This site on a PIN domain-containing protein posed a mixed chemical problem: isoleucine, proline and tyrosine side chains offered nonpolar surface, but glutamates, a lysine and polar backbone groups lay alongside them. A binder had to cover the greasy parts without stranding the polar ones away from water.

Target sequence: MEDQDIDYFFDTYAVIEIIAGNSAYHNFTSKPPTITIFNLSEIYFIALKKLGEVKANEIYNEYFQCVVEISEEVLKGAMKFKLENNKKRLSYADCIGYIYSIRNKMKFLTGDKEFRGLKNVEFVK

Starting 63-residue minibinder: METAEELARKVEEALARGADPEEVKEYIIDFYERNKARLTPRDKLIVKFAIFRAGYSPYDILD

Here is the predicted structure of the unmutated complex.
């Protein structure tokens, strides 16, 4: 209705798929993403493994600028959410990112089917 | 001096008009090569998102 400018919190998988060139993510790259330090640690690990240290450091430096602080309320809320959904075996990073997105009126961009249909989720596979 | 944000906007507009992705790619590469010494890491990510939107793997084409 009014402003259509949506901010996205990116799960780790979404970032990795963009790095790999997956065109399904084209529409979500009009501005820099939002992630946490937990996502960045996962991104760096995967980049080290698949691309080597030089490229991984480049990716780290570029995505470090997208890292946001995790408040106490987000952290505790994310762990409560994880416990409520314990059977789904959701990662710590995904739960933190999802609750961050809820509390900051963003959409959580993910390819994890366990999030499909939840509030504020943009599902892409 | 053109900013990374201006580049990204121009790329988005060009792709919406149906511009040839190869011409858009060349424009982005030229911008990146002329400016990379002064681009911040955030600006480099913006440029990599622009070339990704044009249909190319960002870390294969730039750097």
């Amino acid at each position: 209705m009014e402003d259509q400018d949506i901010d996205y919190f990116f799960d780790t998988y979404a970032v990795i798929e963009i790095i790999a060139g997956n065109s399904a993510y084209h529409n979500f790259t009009s501005k820099p993403p939002t992630i946490t330090i937990f996502n960045l640690s996962e991104i760096y690990f995967i980049a080290l493994k698949k691309l080597g240290e030089v490229k991984a450091n480049e990716i780290y430096n570029e995505y470090f600028q997208c890292v946001v602080e995790i408040s106490e309320e987000v952290l505790k809320g994310a762990m409560k959410f994880k416990l409520e959904n314990n059977k789904k075996r959701l990662s710590y990073a995904d739960c933190i990112g999802y609750i961050y997105s809820i509390r900051n009126k963003m959409k959580f961009l993910t390819g994890d089917k366990e999030f499909r249909g939840l509030k504020n989720v943009e599902f892409v596979k | 001096m053109e900013t990374a944000e201006e580049l990204a906007r121009k790329v988005e507009e060009a792709l919406a008009r149906g511009a040839d992705p190869e011409e858009v790619k060349e424009y982005i590469i030229d911008f990146y090569e002329r400016n990379k010494a002064r681009l911040t890491p955030r600006d480099k990510l913006i440029v990599k998102f622009a070339i990704f939107r044009a249909g190319y793997s960002p870390y294969d084409i730039l750097d």

None of these binders was made or tested, and both structures and binding effects are predictions. Each step mutated the parent, meaning the best binder up to that point.

## Step 1: F52R+P58G

With F52R+P58G, predicted affinity worsened sharply. Binder Phe52, on helix 3, had nestled among target Ile18, Gly21, Asn22, Tyr25, His26 and Thr29, with a backbone hydrogen bond to His26. Binder loop residue Pro58 had only grazed target Ile18 and Ile19. The variant could not be placed reliably. Arginine probably suited the ring's niche poorly, though glycine may also have loosened the loop.

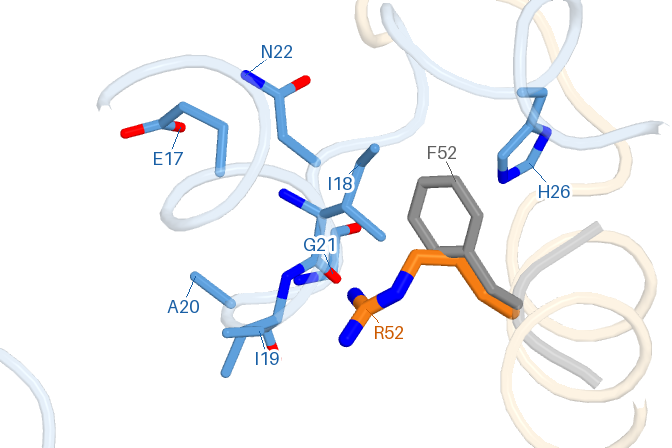
F52R overlaid on the parent's pose near target Ile18, Asn22 and His26, with the old side chain gray, the new one orange and target residues blue. Dashes in these pictures mark polar contacts in a single prediction; the discussion ignores those that don't recur across predictions.

## Step 2: I46L+F52S+R53T

I46L+F52S+R53T was likely very detrimental to binding relative to the parent. On binder helix 3, Ile46 had made no lasting contact, while Arg53 had touched target Thr29 and hydrogen-bonded to the backbone of target His26. No dependable complex emerged. Serine lacks the surface of phenylalanine and threonine the reach of arginine, so two neighboring contacts may have gone together.

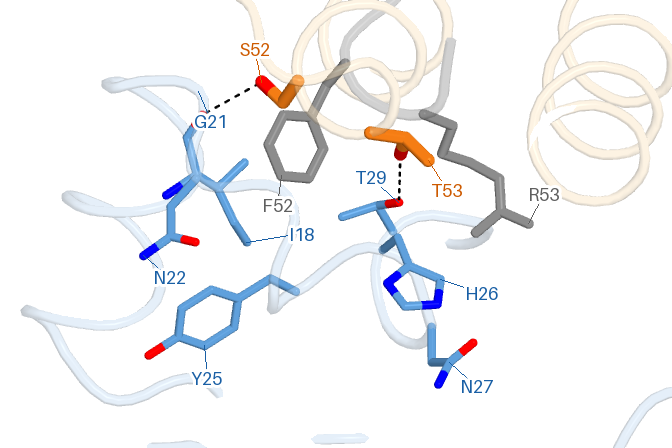
F52S+R53T beside target Ile18, Tyr25, His26 and Thr29.

## Step 3: L45Y+L62Y

Modeling suggested that L45Y+L62Y greatly loosened binding. Binder Leu45, on helix 3, had rested against target Glu62 and Tyr63, whereas Leu62 in the binder's terminal loop had no consistent partner. The variant's binding geometry was unresolved. Crowding by the larger ring at position 45 was plausible, but neither mutation was tried alone.

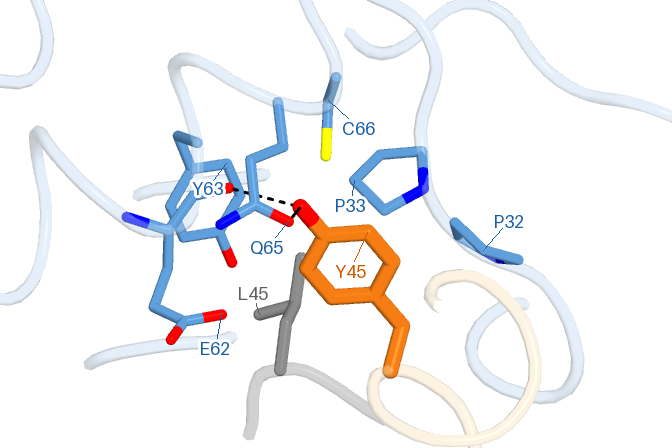
L45Y near target Glu62, Tyr63 and Gln65.

## Step 4: E23A+P41N+D60E

With E23A+P41N+D60E, predicted affinity improved, and this variant became the parent. Binder Pro41, on helix 3, had touched target Glu62, and asparagine reached target Asn61 as well. Neither binder position 23 on helix 2 nor loop position 60 had a steady contact before or after. Meanwhile, binder Arg42 lost touch with target Gln65, and binder Leu45 with target Glu62. An amide may have suited this polar edge, although such a mixed exchange of contacts did not fully explain the gain.

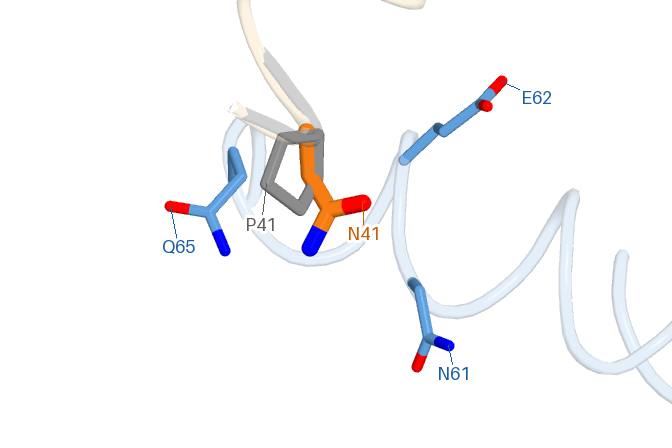
P41N beside target Asn61, Glu62 and Gln65.

## Step 5: L45Q+S57K

L45Q+S57K was likely beneficial for binding, and both mutations were carried forward. Where binder Leu45 had leaned on target Tyr63, glutamine hydrogen-bonded to target Gln65 and the backbone of target Glu62. In the binder's loop, Ser57 had hydrogen-bonded to the backbone of target Ala20, while lysine simply lay against that residue. Binder Arg42 also regained target Gln65. Glutamine can both donate and accept hydrogen bonds, which plausibly helped, though its share could not be separated from lysine's.

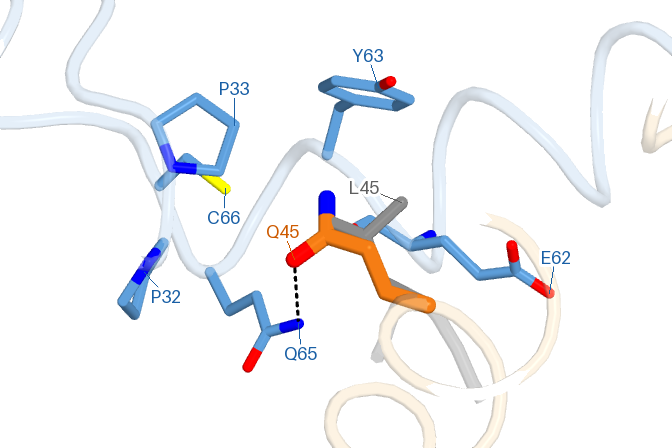
L45Q with target Glu62, Tyr63 and Gln65.

## Step 6: K44L+F49N+P58K

The calculations suggested that K44L+F49N+P58K weakened binding severely. On binder helix 3, Lys44 had lain against target Glu62, and Phe49 had covered target Ile18, Thr29 and Pro33. Binder Pro58 had contacted target Ile19. No trustworthy arrangement was found. The mutations removed a positive charge beside an acid and put polar groups by nonpolar surface, and either mismatch could have mattered.

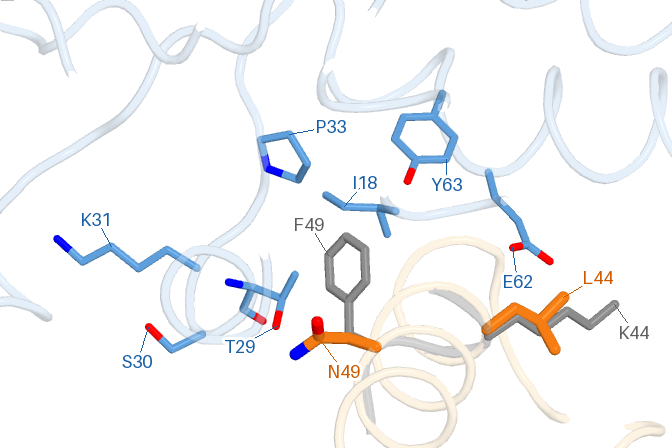
K44L+F49N overlaid on the parent's pose near target Ile18, Thr29, Pro33 and Glu62.

## Step 7: R53Q+D63R

With R53Q+D63R, predicted affinity fell steeply. In this parent, binder Arg53 touched target His26 and hydrogen-bonded to both the backbone and side chain of target Thr29. The binder's last residue, Asp63, formed a salt bridge with target Lys55. The new contacts were uncertain, but glutamine may have been too short, and the charge reversal could have turned attraction into repulsion.

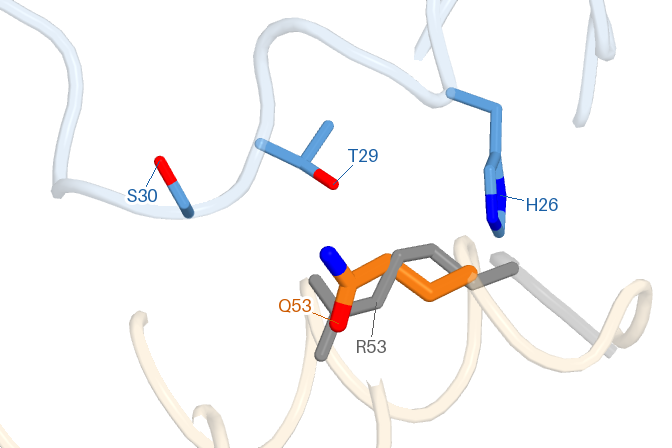
R53Q beside target His26, Thr29 and Ser30.

## Step 8: F52R+R53Q+Y59F

F52R+R53Q+Y59F was likely highly damaging to binding. Binder loop residue Tyr59 had sat against target Ile19, Glu58, Ile59 and Glu62, with a hydrogen bond to Glu62 and a backbone one to target Lys55. Phenylalanine kept the ring but lacked the hydroxyl. With binder Phe52 and Arg53 also gone and no credible complex to inspect, the hydroxyl's value remained unknown.

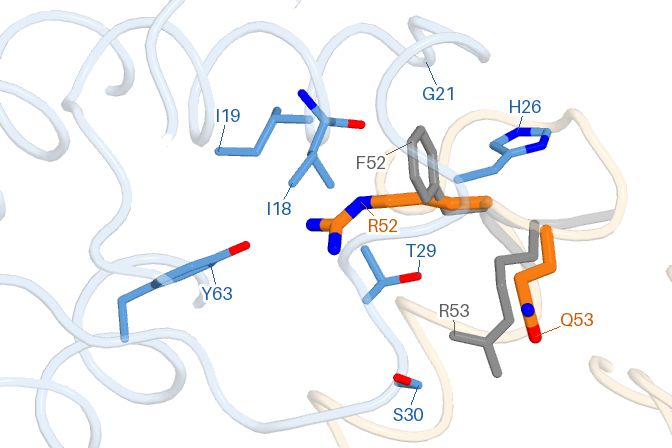
F52R+R53Q overlaid on the parent's pose near target Ile18, His26 and Thr29.

## Step 9: N41P+K48L+D63Q

Modeling pointed to much looser binding for N41P+K48L+D63Q. Binder Lys48, on helix 3, had formed salt bridges with target Glu58 and Glu62, and binder Asn41 had touched target Asn61. The variant's placement was ambiguous. Proline had been accommodated at position 41 in the starting design, so neutralizing binder Lys48 and Asp63 seemed the likelier cause.

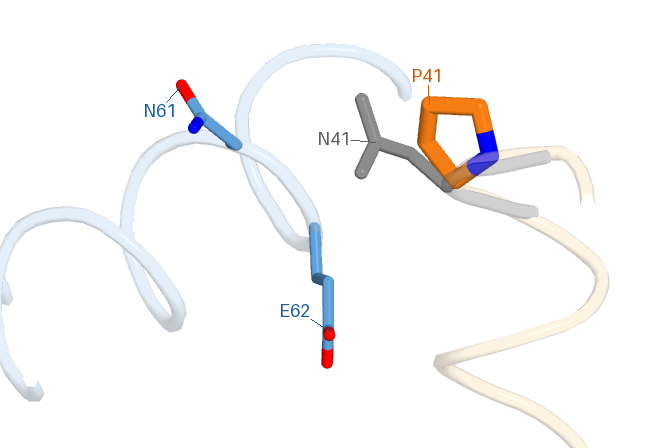
N41P overlaid on the parent's pose beside target Asn61 and Glu62.

## Step 10: F49A+G55P+K57A

With F49A+G55P+K57A, computed affinity dropped heavily. In the binder's loop, Gly55 had brushed target His26 and Lys57 had met target Ala20. No clear binding mode remained. Alanine at position 49 probably left target Ile18 and Pro33 less covered, while proline may have forbidden a backbone shape that glycine allowed.

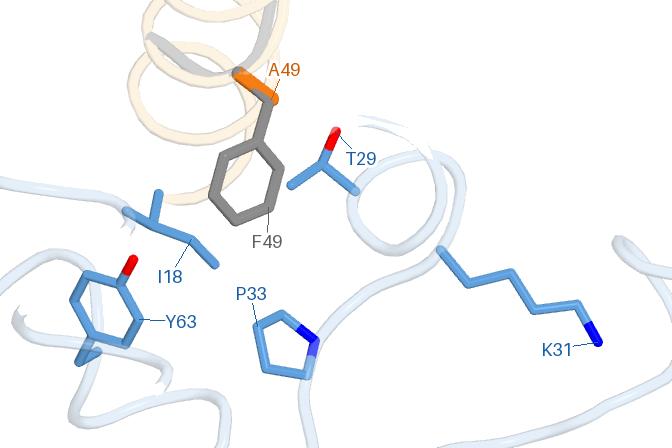
F49A overlaid on the parent's pose near target Ile18, Thr29 and Pro33.

## Step 11: R53Y+L62H

R53Y+L62H was expected to be strongly detrimental to binding. Binder Leu62 had only skimmed target Lys55 and Glu58, which made position 53 the stronger suspect. The variant's contacts could not be assigned, but a rigid tyrosine would struggle to reproduce arginine's hydrogen bonds to target Thr29.

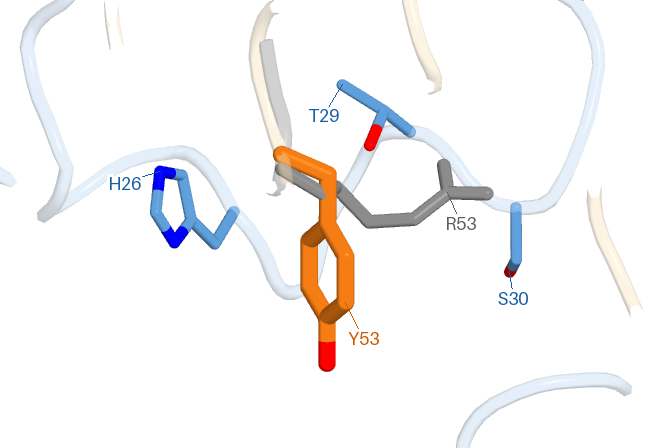
R53Y overlaid on the parent's pose beside target His26, Thr29 and Ser30.

## Step 12: K57N+D63I

The modeled complex suggested that K57N+D63I loosened binding greatly. Binder Asn57 hydrogen-bonded to the backbone of target Ala20, which lysine had merely touched. Binder Ile63 gave up aspartate's salt bridge and scarcely reached target Lys55 and Glu58. Binder Pro58 lost target Ile19, and close packing with target Glu62 passed from binder Tyr59 to Lys48. Losing the charge pair may have unsettled the loop by more than the new bond repaid.

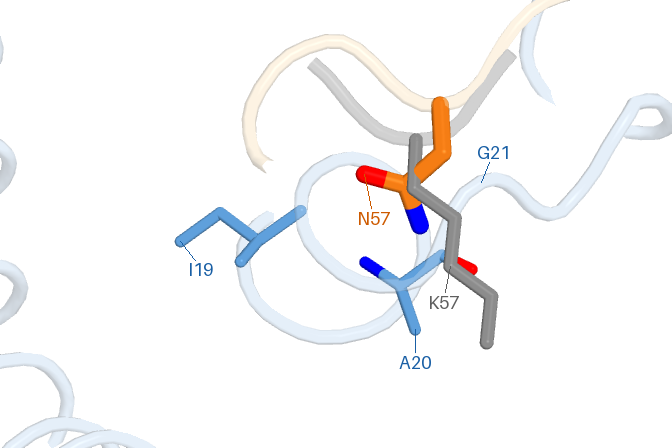
K57N near target Ile19, Ala20 and Gly21.

## Step 13: R42Y+Y59M

With R42Y+Y59M, predicted affinity was far worse. Binder Arg42, on helix 3, had contacted target Pro32 and Gln65. The variant had no well-defined position on the target. Methionine offered neither the ring nor the hydroxyl with which binder Tyr59 had matched a partly greasy, partly acidic surface, although losing arginine may also have contributed.

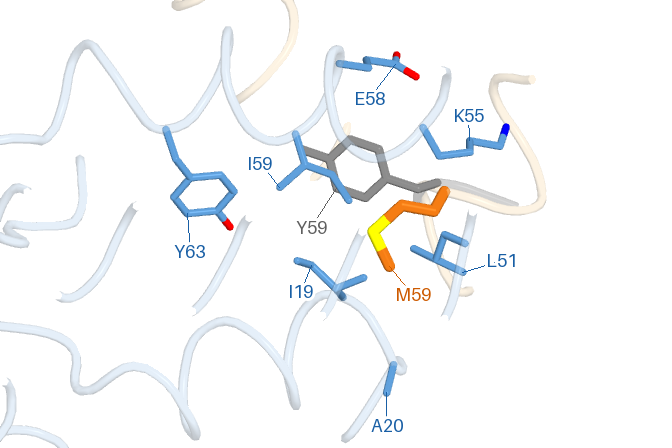
Y59M overlaid on the parent's pose near target Ile19, Lys55, Glu58 and Ile59.

## Step 14: A16E+E33R+I61T

A16E+E33R+I61T was likely beneficial for binding and became the parent. These binder positions, on helix 1, helix 2 and the terminal loop respectively, made no sustained target contact before or after. However, binder Tyr32 on helix 2 gained a hydrogen bond to target Glu58. The benefit was presumably indirect, and the contacts did not reveal which mutation produced it.

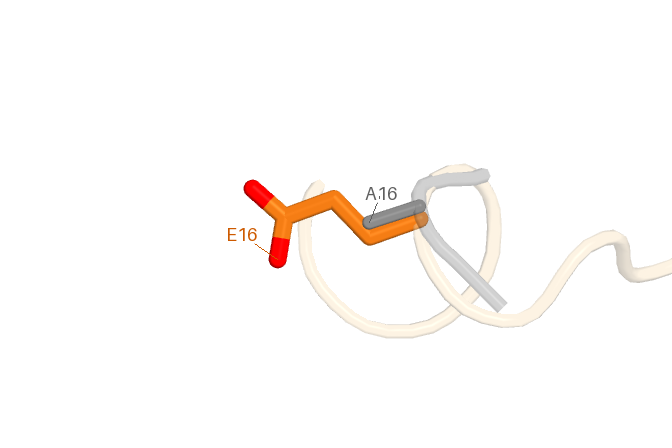
A16E, with no target residue near enough to draw.

## Step 15: F52R+Y56R+Y59F

Modeling indicated that F52R+Y56R+Y59F made binding much weaker. Binder loop residue Tyr56 had no regular target partner, whereas binder Phe52 and Tyr59 were broadly engaged. No convincing complex was obtained. Disturbing those two aromatic contacts was the simplest explanation, though an effect of Y56R on the fold remained possible.

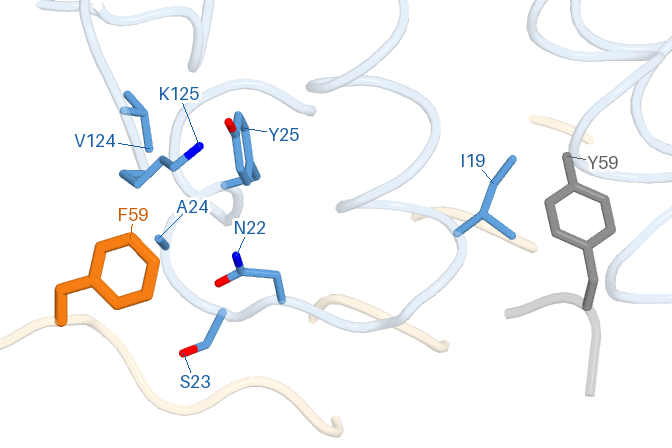
Y59F overlaid on the parent's pose, with target Ile19, Asn22 and Tyr25.

## Step 16: N41P+F52R+Y59F

With N41P+F52R+Y59F, predicted affinity worsened drastically. The binder lost the amide beside target Asn61, the ring against target Ile18 and Tyr25, and the hydroxyl near target Glu62, and its orientation became uncertain. Every variant carrying F52R fared badly, consistent with a niche that disfavored charge, but that mutation was never isolated.

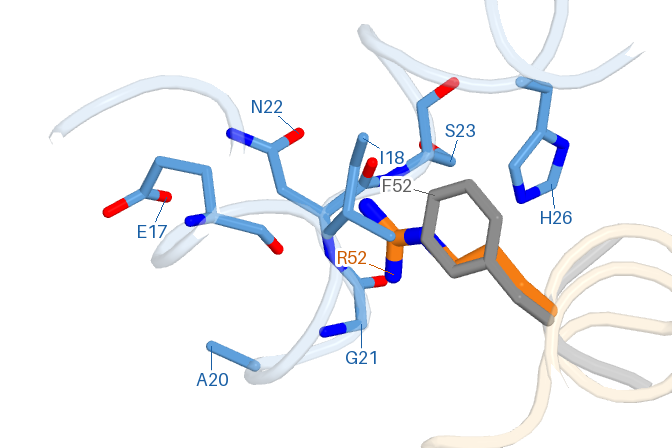
F52R overlaid on the parent's pose near target Ile18, Gly21, Asn22 and His26.

## The resulting design

The best design came from step 14 and carried A16E+E23A+E33R+P41N+L45Q+S57K+D60E+I61T. It was predicted to bind far better than the starting design, with a confidently modeled interface.

Final sequence: METAEELARKVEEALERGADPEAVKEYIIDFYRRNKARLTNRDKQIVKFAIFRAGYKPYETLD

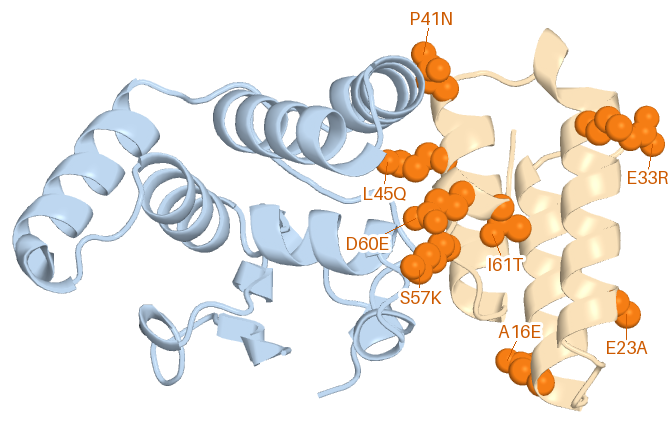
The final complex, with the target pale blue, the binder pale orange and side chains that differ from the start as orange spheres.

The predictions favored an aromatic center on the binder: Phe49 over target Ile18 and Pro33, Phe52 beside target Tyr25 and His26, and Tyr59 against target Ile19 and Ile59. Around it, they favored matched charges, with binder Lys48 facing target Glu58 and Glu62 and binder Asp63 facing target Lys55. Polar side chains completed the rim: binder Arg53, Gln45 and Tyr32 hydrogen-bonded to target Thr29, Gln65 and Glu58 respectively, and binder Asn41 touched target Asn61.

They disfavored variants that replaced the central aromatics, substituted Arg53, put a bulky ring at position 45 or removed the salt bridges. Because mutations always came in groups, these preferences were inferences, but every predicted gain left the aromatic center and those charged residues in place.